Scientist: The target is the Aste57867_16043 protein from Aphanomyces, possibly just one domain of it. The site is a helical surface where glutamates lie among hydrophobic and aromatic residues. The binder is a nanobody, numbered sequentially along its chain.

Target: MLYREAAALVEDAAAYESRGEYERAAETFILAASGLESATDSEPDPKIQQLLRIKAREVESWGVNLYAWLEQGQPGTVPVRRAGSVLVVAETH

Starting nanobody: QVQLVESGGGLVQAEGSLRLSCLVSGDVDGLLIMGWYRQAPGKQREFVARIAALGTTGYADSVRGRFTISKDNSKKTLYLQMGSLQPEDTAVYYCRLGFSNSYWGQGTQVTVSS

Co-folded model of the target and the binder:
């Protein structure tokens, strides 16, 4: 999967989440994480590869946290995603 | 087209161990999220463990620290290592692939005697 396609899936998942479509959001975050991991295949810079892998695992944890919350019967409020990771864009590639 | 086949169940003494396997066959686009569920007689099916595409795991509180979920993508196989088994773990164990559009196995019986 190309980086831009995976980044679009992250945005789609966030939109599902904001609309309360939590199962779809969780699935889409997990798909996006797999896409970010595979985007390393076309990335020649090892520093950017490492940032992509770090982001991929963060995005996967967002999907898993939503799924865990749904499986517990939605206790309290929806899990807050940890902000602060920036998707690295290698636009020159 | 997609089939999940569980194996490895059986009769075991309390404090014993078992390893369950789930073989995935058919045309599936990756193993994005998989899990184990169990159903005891007269109870609803309950979540046991899950593993996501990149290896992130989650467990039910009742099994945390005793059970370990893992997968082997090359063999298309999901595993559940069950340790320190108790009679309350007696159930039919099912594997699941997917989420909102998911596939289920037929189950494997685990019986823990005191």
């Amino acid at each position: 999967m190309l980086y831009r396609e995976a980044a679009a899936l992250v945005e789609d998942a966030a939109a599902y989440e904001s609309r309360g479509e939590y199962e779809r959001a969780a699935e889409t975050f997990i798909l996006a994480a797999s896409g970010l991991e595979s985007a390393t295949d076309s990335e020649p810079d090892p520093k950017i590869q490492q940032l992509l892998r770090i982001k991929a695992r963060e995005v996967e944890s967002w999907g898993v946290n939503l799924y865990a919350w749904l499986e517990q019967g939605q206790p309290g409020t929806v899990p807050v995603r940890r902000a602060g990771s920036v998707l690295v864009v290698a636009e020159t590639h | 087209q997609v089939q999940l086949v569980e194996s490895g169940g059986g009769l075991v003494q309390a404090e014993g161990s078992l390893r369950l396997s789930c073989l995935v066959s058919g045309d599936v686009d990756g193993l994005l999220i998989m899990g184990w569920y169990r159903q005891a007689p007269g109870k609803q099916r309950e979540f046991v463990a899950r593993i996501a595409a990149l290896g992130t795991t989650g467990y039910a509180d009742s099994v945390r620290g005793r059970f370990t979920i893992s997968k082997d993508n090359s063999k298309k196989t999901l595993y559940l290592q069950m340790g320190s088994l108790q009679p309350e773990d007696t159930a039919v164990y099912y594997c699941r692939l997917g989420f909102s559009n998911s596939y289920w196995g037929q189950g494997t019986q685990v019986t823990v005697s005191s």

Colleague: The structures and outcomes here are all computed, with binding predicted from a modelled interface rather than measured.

Scientist: What does T56K do in the nanobody's CDR2?

Colleague: It is predicted to impair binding severely. Thr56 hydrogen-bonds to target Glu60 through backbone and side chain, and rests against target Val64. With lysine, no reliable pose emerges. Its charge might suit a glutamate, but its length probably does not fit here.

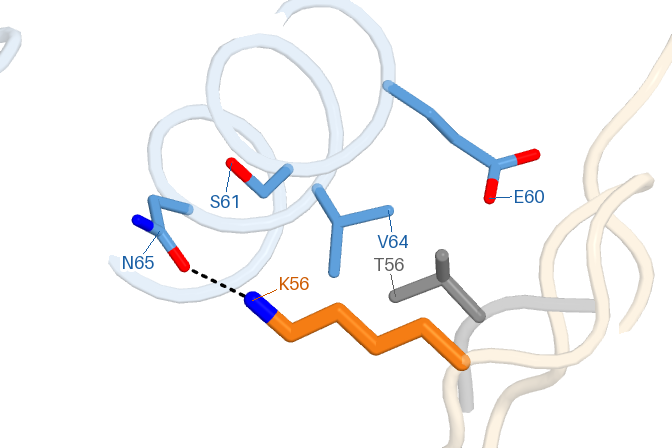
T56K near target Glu60, Ser61, Val64 and Asn65, with the old side chain gray, the new one orange and target residues blue. In every panel, a dashed line is a polar contact in that particular model; the discussion ignores those that don't recur across predictions.

Scientist: And A53D, in the same loop?

Colleague: That is expected to help, and the mutant becomes the incumbent. The backbone bond to target Glu60 remains, and aspartate adds a hydrogen bond to target Ser34 that alanine's methyl cannot make. That plausibly outweighs bringing another acid to an acidic surface.

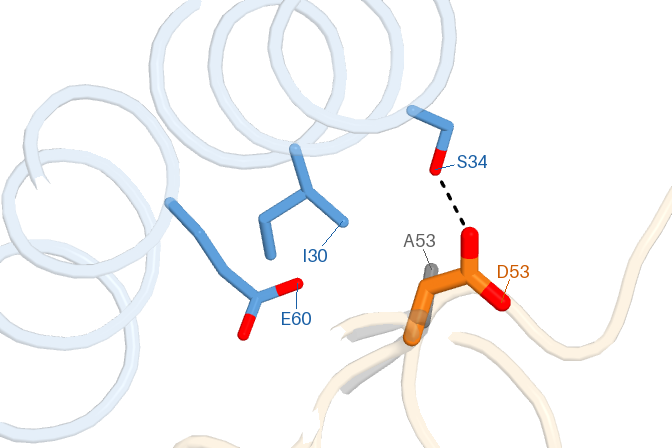
A53D with target Ile30, Ser34 and Glu60.

Scientist: What about L32Q in CDR1?

Colleague: It scores level with the incumbent and is not kept. Leu32 touches target Ile30, whereas glutamine finds no steady partner, and binder Ser100 loses contact with target Glu23. Those contacts appear dispensable.

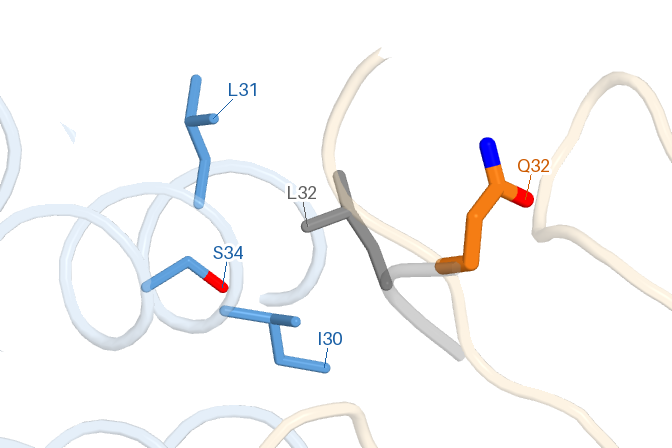
L32Q with target Ile30, Leu31 and Ser34.

Scientist: Suppose G55F in CDR2 comes with R96M and G98F in CDR3.

Colleague: The mutant is far inferior by the score. Phe55 retains the backbone bond to target Glu60, and Phe98 lies against target Glu23 and Tyr67, where glycine only grazed the tyrosine. But methionine gives up Arg96's salt bridge to target Glu71, and binder Arg50 and Phe99 lose Tyr67. The salt bridge is a suspect, though the changes cannot be separated.

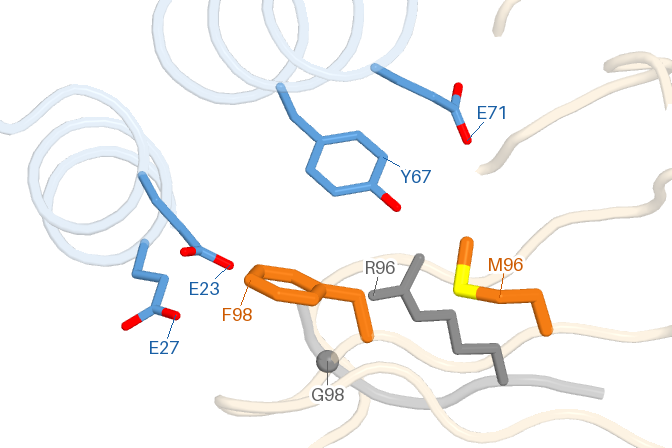
G98F and R96M with target Glu23, Glu27, Tyr67 and Glu71.

Scientist: How do A52I and T56D in CDR2 fare with G98N in CDR3?

Colleague: They are expected to hurt badly, and the complex cannot be modelled with confidence. Ala52 and Thr56 both sit against target Glu60, so isoleucine may crowd it and aspartate repel it. Gly98 only skims target Tyr67, and asparagine's role is unclear.

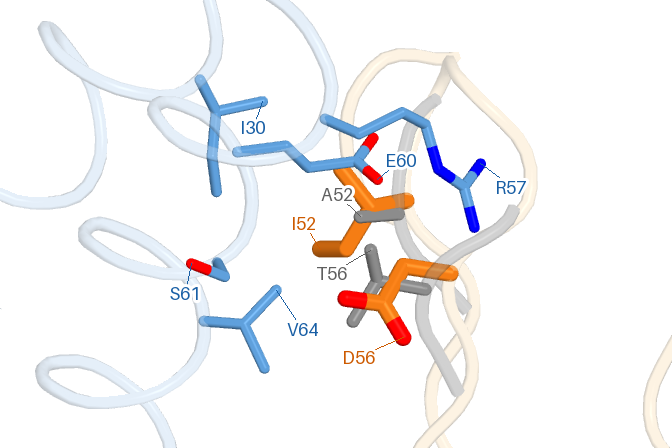
T56D and A52I with target Ile30, Arg57, Glu60, Ser61 and Val64.

Scientist: And T56S alone?

Colleague: It is expected to be a weaker binder. Serine keeps the hydrogen bonds to target Glu60 and still touches Val64, so the contacts do not explain the drop. Perhaps threonine's methyl gives a snugger fit or steadies the loop.

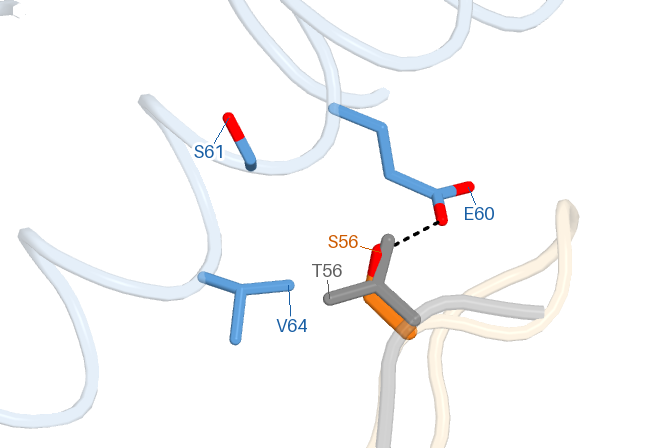
T56S with target Glu60, Ser61 and Val64.

Scientist: What happens with S100G in CDR3?

Colleague: Predicted binding is about unchanged, so serine stays. Its backbone and side-chain hydrogen bonds to target Glu27 give way to a glycine backbone bond to target Glu23. The hydroxyl seems optional.

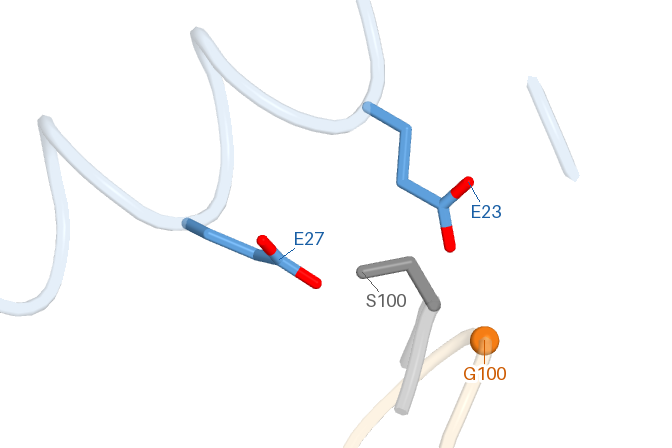
S100G with target Glu23 and Glu27.

Scientist: Back in CDR2, what of A52N?

Colleague: It scores far below the incumbent. Alanine nestles against target Glu60, while asparagine yields no credible pose. As with the mutant carrying isoleucine here, this suggests little room for a larger side chain.

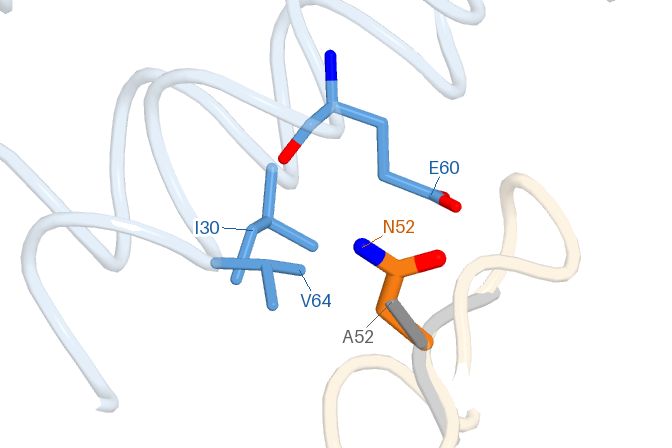
A52N laid onto the earlier design's pose, with target Ile30, Glu60 and Val64.

Scientist: And G55S, further along that loop?

Colleague: It is expected to make little difference, and glycine remains. Both residues bond to target Glu60 through the backbone, which probably explains why the added hydroxyl hardly matters.

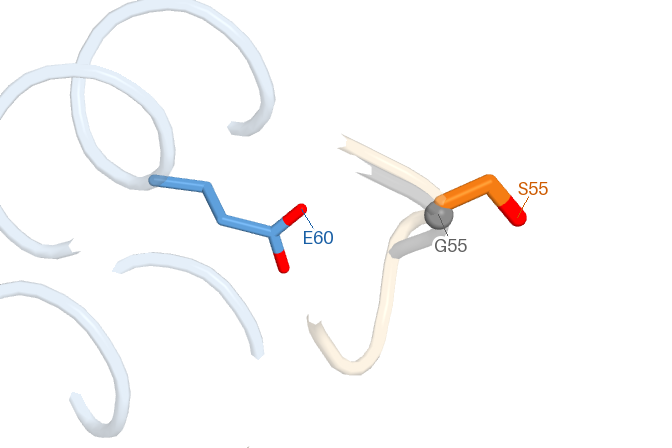
G55S with target Glu60.

Scientist: What if I33M in CDR1 joins R50Y and T56K in CDR2?

Colleague: Binding is predicted to be greatly impaired, with no dependable pose. In the incumbent, Ile33 touches target Ile30 and Tyr67, while Arg50 meets target Tyr67 and Ala68 and pairs with Glu71. T56K is damaging alone, so this says little about the other changes.

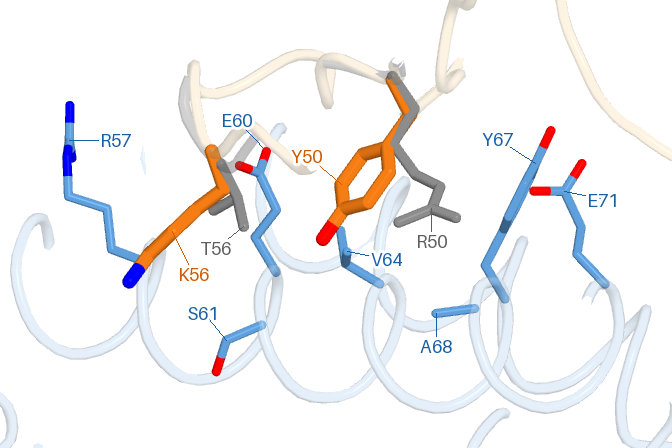
T56K and R50Y laid onto the earlier design's pose, with target Arg57, Glu60, Ser61, Val64, Tyr67, Ala68 and Glu71.

Scientist: How about M34A in CDR1, G55N in CDR2 and F99I in CDR3?

Colleague: This mutant is superior by the score, and all three changes pass into the incumbent. Neither residue at 34 steadily touches the target, and Asn55 keeps the backbone bond to target Glu60. Ile99 preserves phenylalanine's contacts with target Glu23, Glu27 and Tyr67 and adds Ala26. A branched chain may fit better there, but no change can take sole credit.

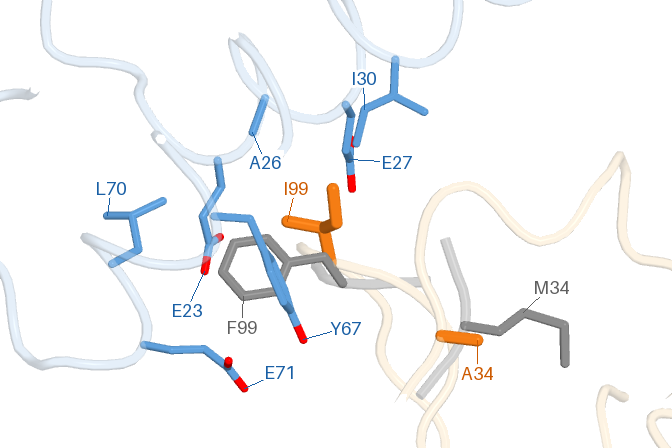
F99I and M34A with target Glu23, Ala26, Glu27, Ile30, Tyr67, Leu70 and Glu71.

Scientist: What does R96L do in CDR3?

Colleague: It is expected to be a much weaker binder. Arg96 hydrogen-bonds to target Tyr67 and forms a salt bridge with Glu71. Leucine can do neither, and the pose becomes uncertain, suggesting that arginine is an anchor.

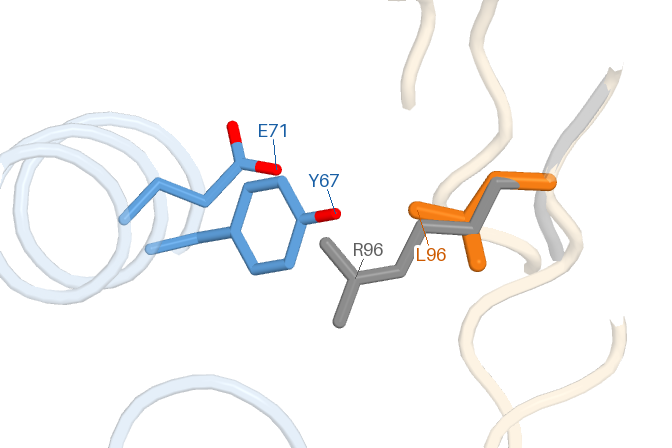
R96L laid onto the earlier design's pose, with target Tyr67 and Glu71.

Scientist: And I99G, in that loop too?

Colleague: It scores below the incumbent. Isoleucine spans target Glu23, Ala26, Glu27 and Tyr67, while glycine merely brushes the last two. Binder Tyr37, in the framework, and Arg50 also lose hold of Tyr67. This spot apparently needs nonpolar bulk.

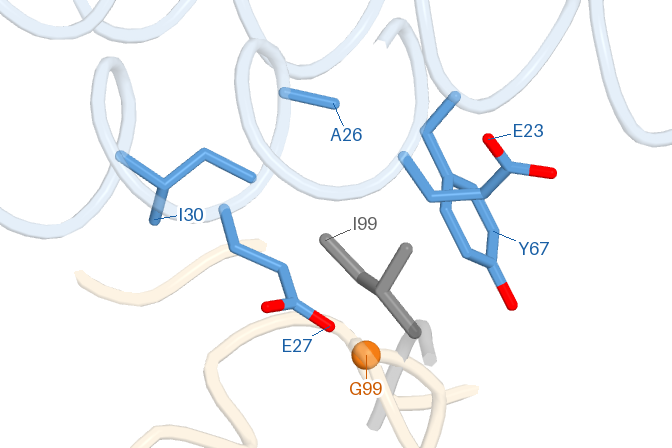
I99G with target Glu23, Ala26, Glu27, Ile30 and Tyr67.

Scientist: What about I33L in CDR1?

Colleague: It is predicted to improve binding and becomes the incumbent. Leucine keeps isoleucine's contact with target Tyr67 but not with Val64. Binder Tyr37 and Arg50 lose their Tyr67 contacts, and binder Asp53 comes close to the like-charged target Glu60. None of that explains the gain, although leucine's shape may suit the tyrosine ring better.

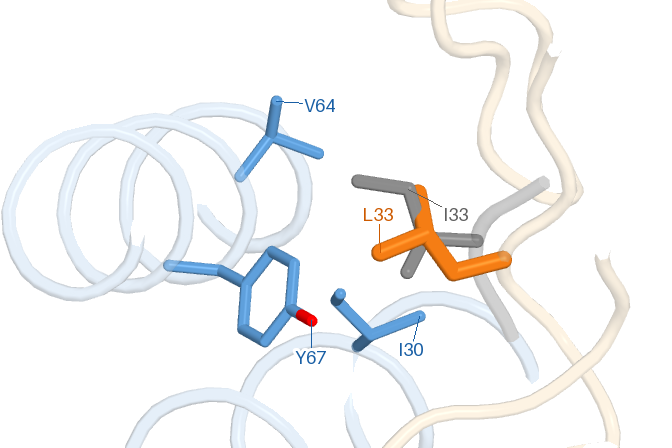
I33L with target Ile30, Val64 and Tyr67.

Scientist: Take R50M, D53M and L54F together, all in CDR2.

Colleague: The mutant roughly ties by the score and is not adopted. Met50 trades the salt bridge to target Glu71 for contact with Val64 and Tyr67. Met53 gives up the bond to target Ser34 but removes the like charge near Glu60. Phe54 covers much the same patch as leucine, gaining target Ser34 and losing Ala56. Binder Asn55 loses its Glu60 bond, while binder Leu33 and Phe47 gain contacts. Gains and losses may cancel.

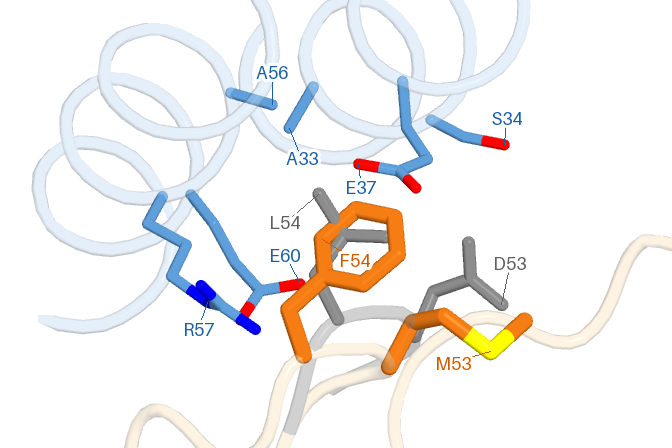
L54F and D53M with target Ala33, Ser34, Glu37, Ala56, Arg57 and Glu60.

Scientist: And S100L in CDR3?

Colleague: It is expected neither to help nor to hurt, so Ser100 remains. Leucine keeps the backbone bond to target Glu27 and replaces the hydroxyl's bond with contacts along target Glu23, Arg24 and Glu27. Like glycine, it points to a tolerant position.

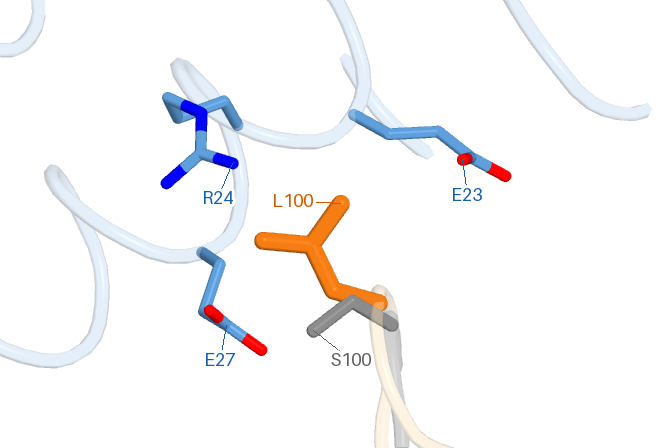
S100L with target Glu23, Arg24 and Glu27.

Scientist: What about L54V and N55S in CDR2, with R96V in CDR3?

Colleague: That scores far below the incumbent, and the pose shifts. The shorter Val54 no longer reaches target Glu37 or Ala56, though it and Ser55 keep their backbone bonds to Glu60. Val96 loses arginine's bonds to target Tyr67 and Glu71, and binder Leu32 and Tyr37 shed contacts too. Given R96L, losing arginine is a likely contributor, though it is not isolated here.

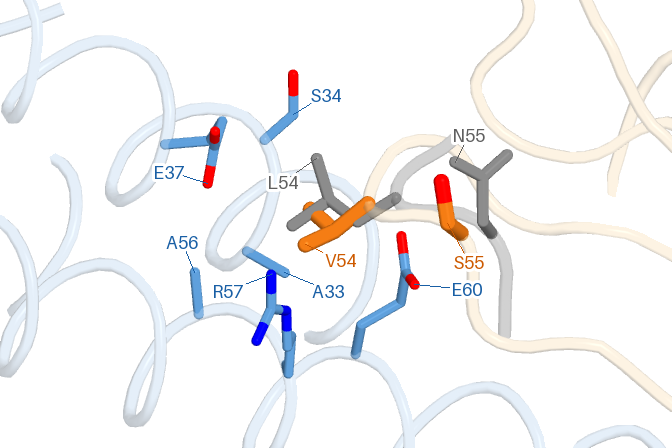
L54V and N55S with target Ala33, Ser34, Glu37, Ala56, Arg57 and Glu60.

Scientist: Which design comes out best overall?

Colleague: The one carrying I33L, M34A, A53D, G55N and F99I. It is expected to be a far stronger binder than the start, and its modelled interface is confident.

Its sequence: QVQLVESGGGLVQAEGSLRLSCLVSGDVDGLLLAGWYRQAPGKQREFVARIADLNTTGYADSVRGRFTISKDNSKKTLYLQMGSLQPEDTAVYYCRLGISNSYWGQGTQVTVSS

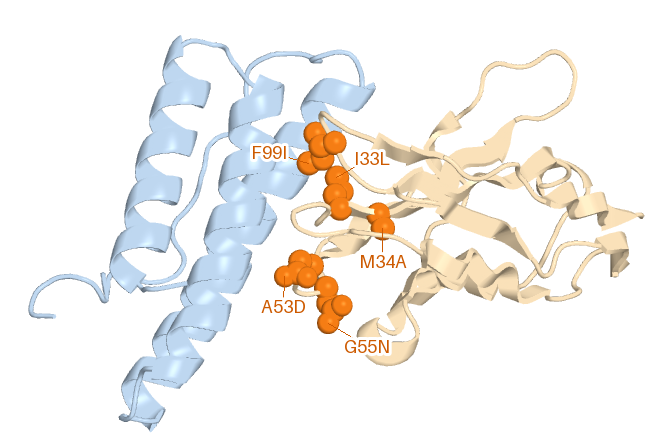
The whole final complex, with the target pale blue, the binder pale orange and side chains that differ from the start as orange spheres.

Scientist: So what does this target want from a binder?

Colleague: The predictions favor a CDR2 that grips target Glu60 with backbone hydrogen bonds, with a small alanine at binder position 52 and threonine at 56. Aspartate at 53 usefully reaches target Ser34, and a sizeable hydrophobic residue at 54 covers target Ala33 and Glu37. Around target Tyr67, they favor leucine at binder position 33, nonpolar bulk at 99, and arginine at 96, which also pairs with target Glu71. Binder positions 32 and 100 look forgiving, and 55 accepts small polar residues. Avoid enlarging 52, replacing Thr56 even with serine, stripping the side chain from 99, or exchanging Arg96 for a hydrophobic residue.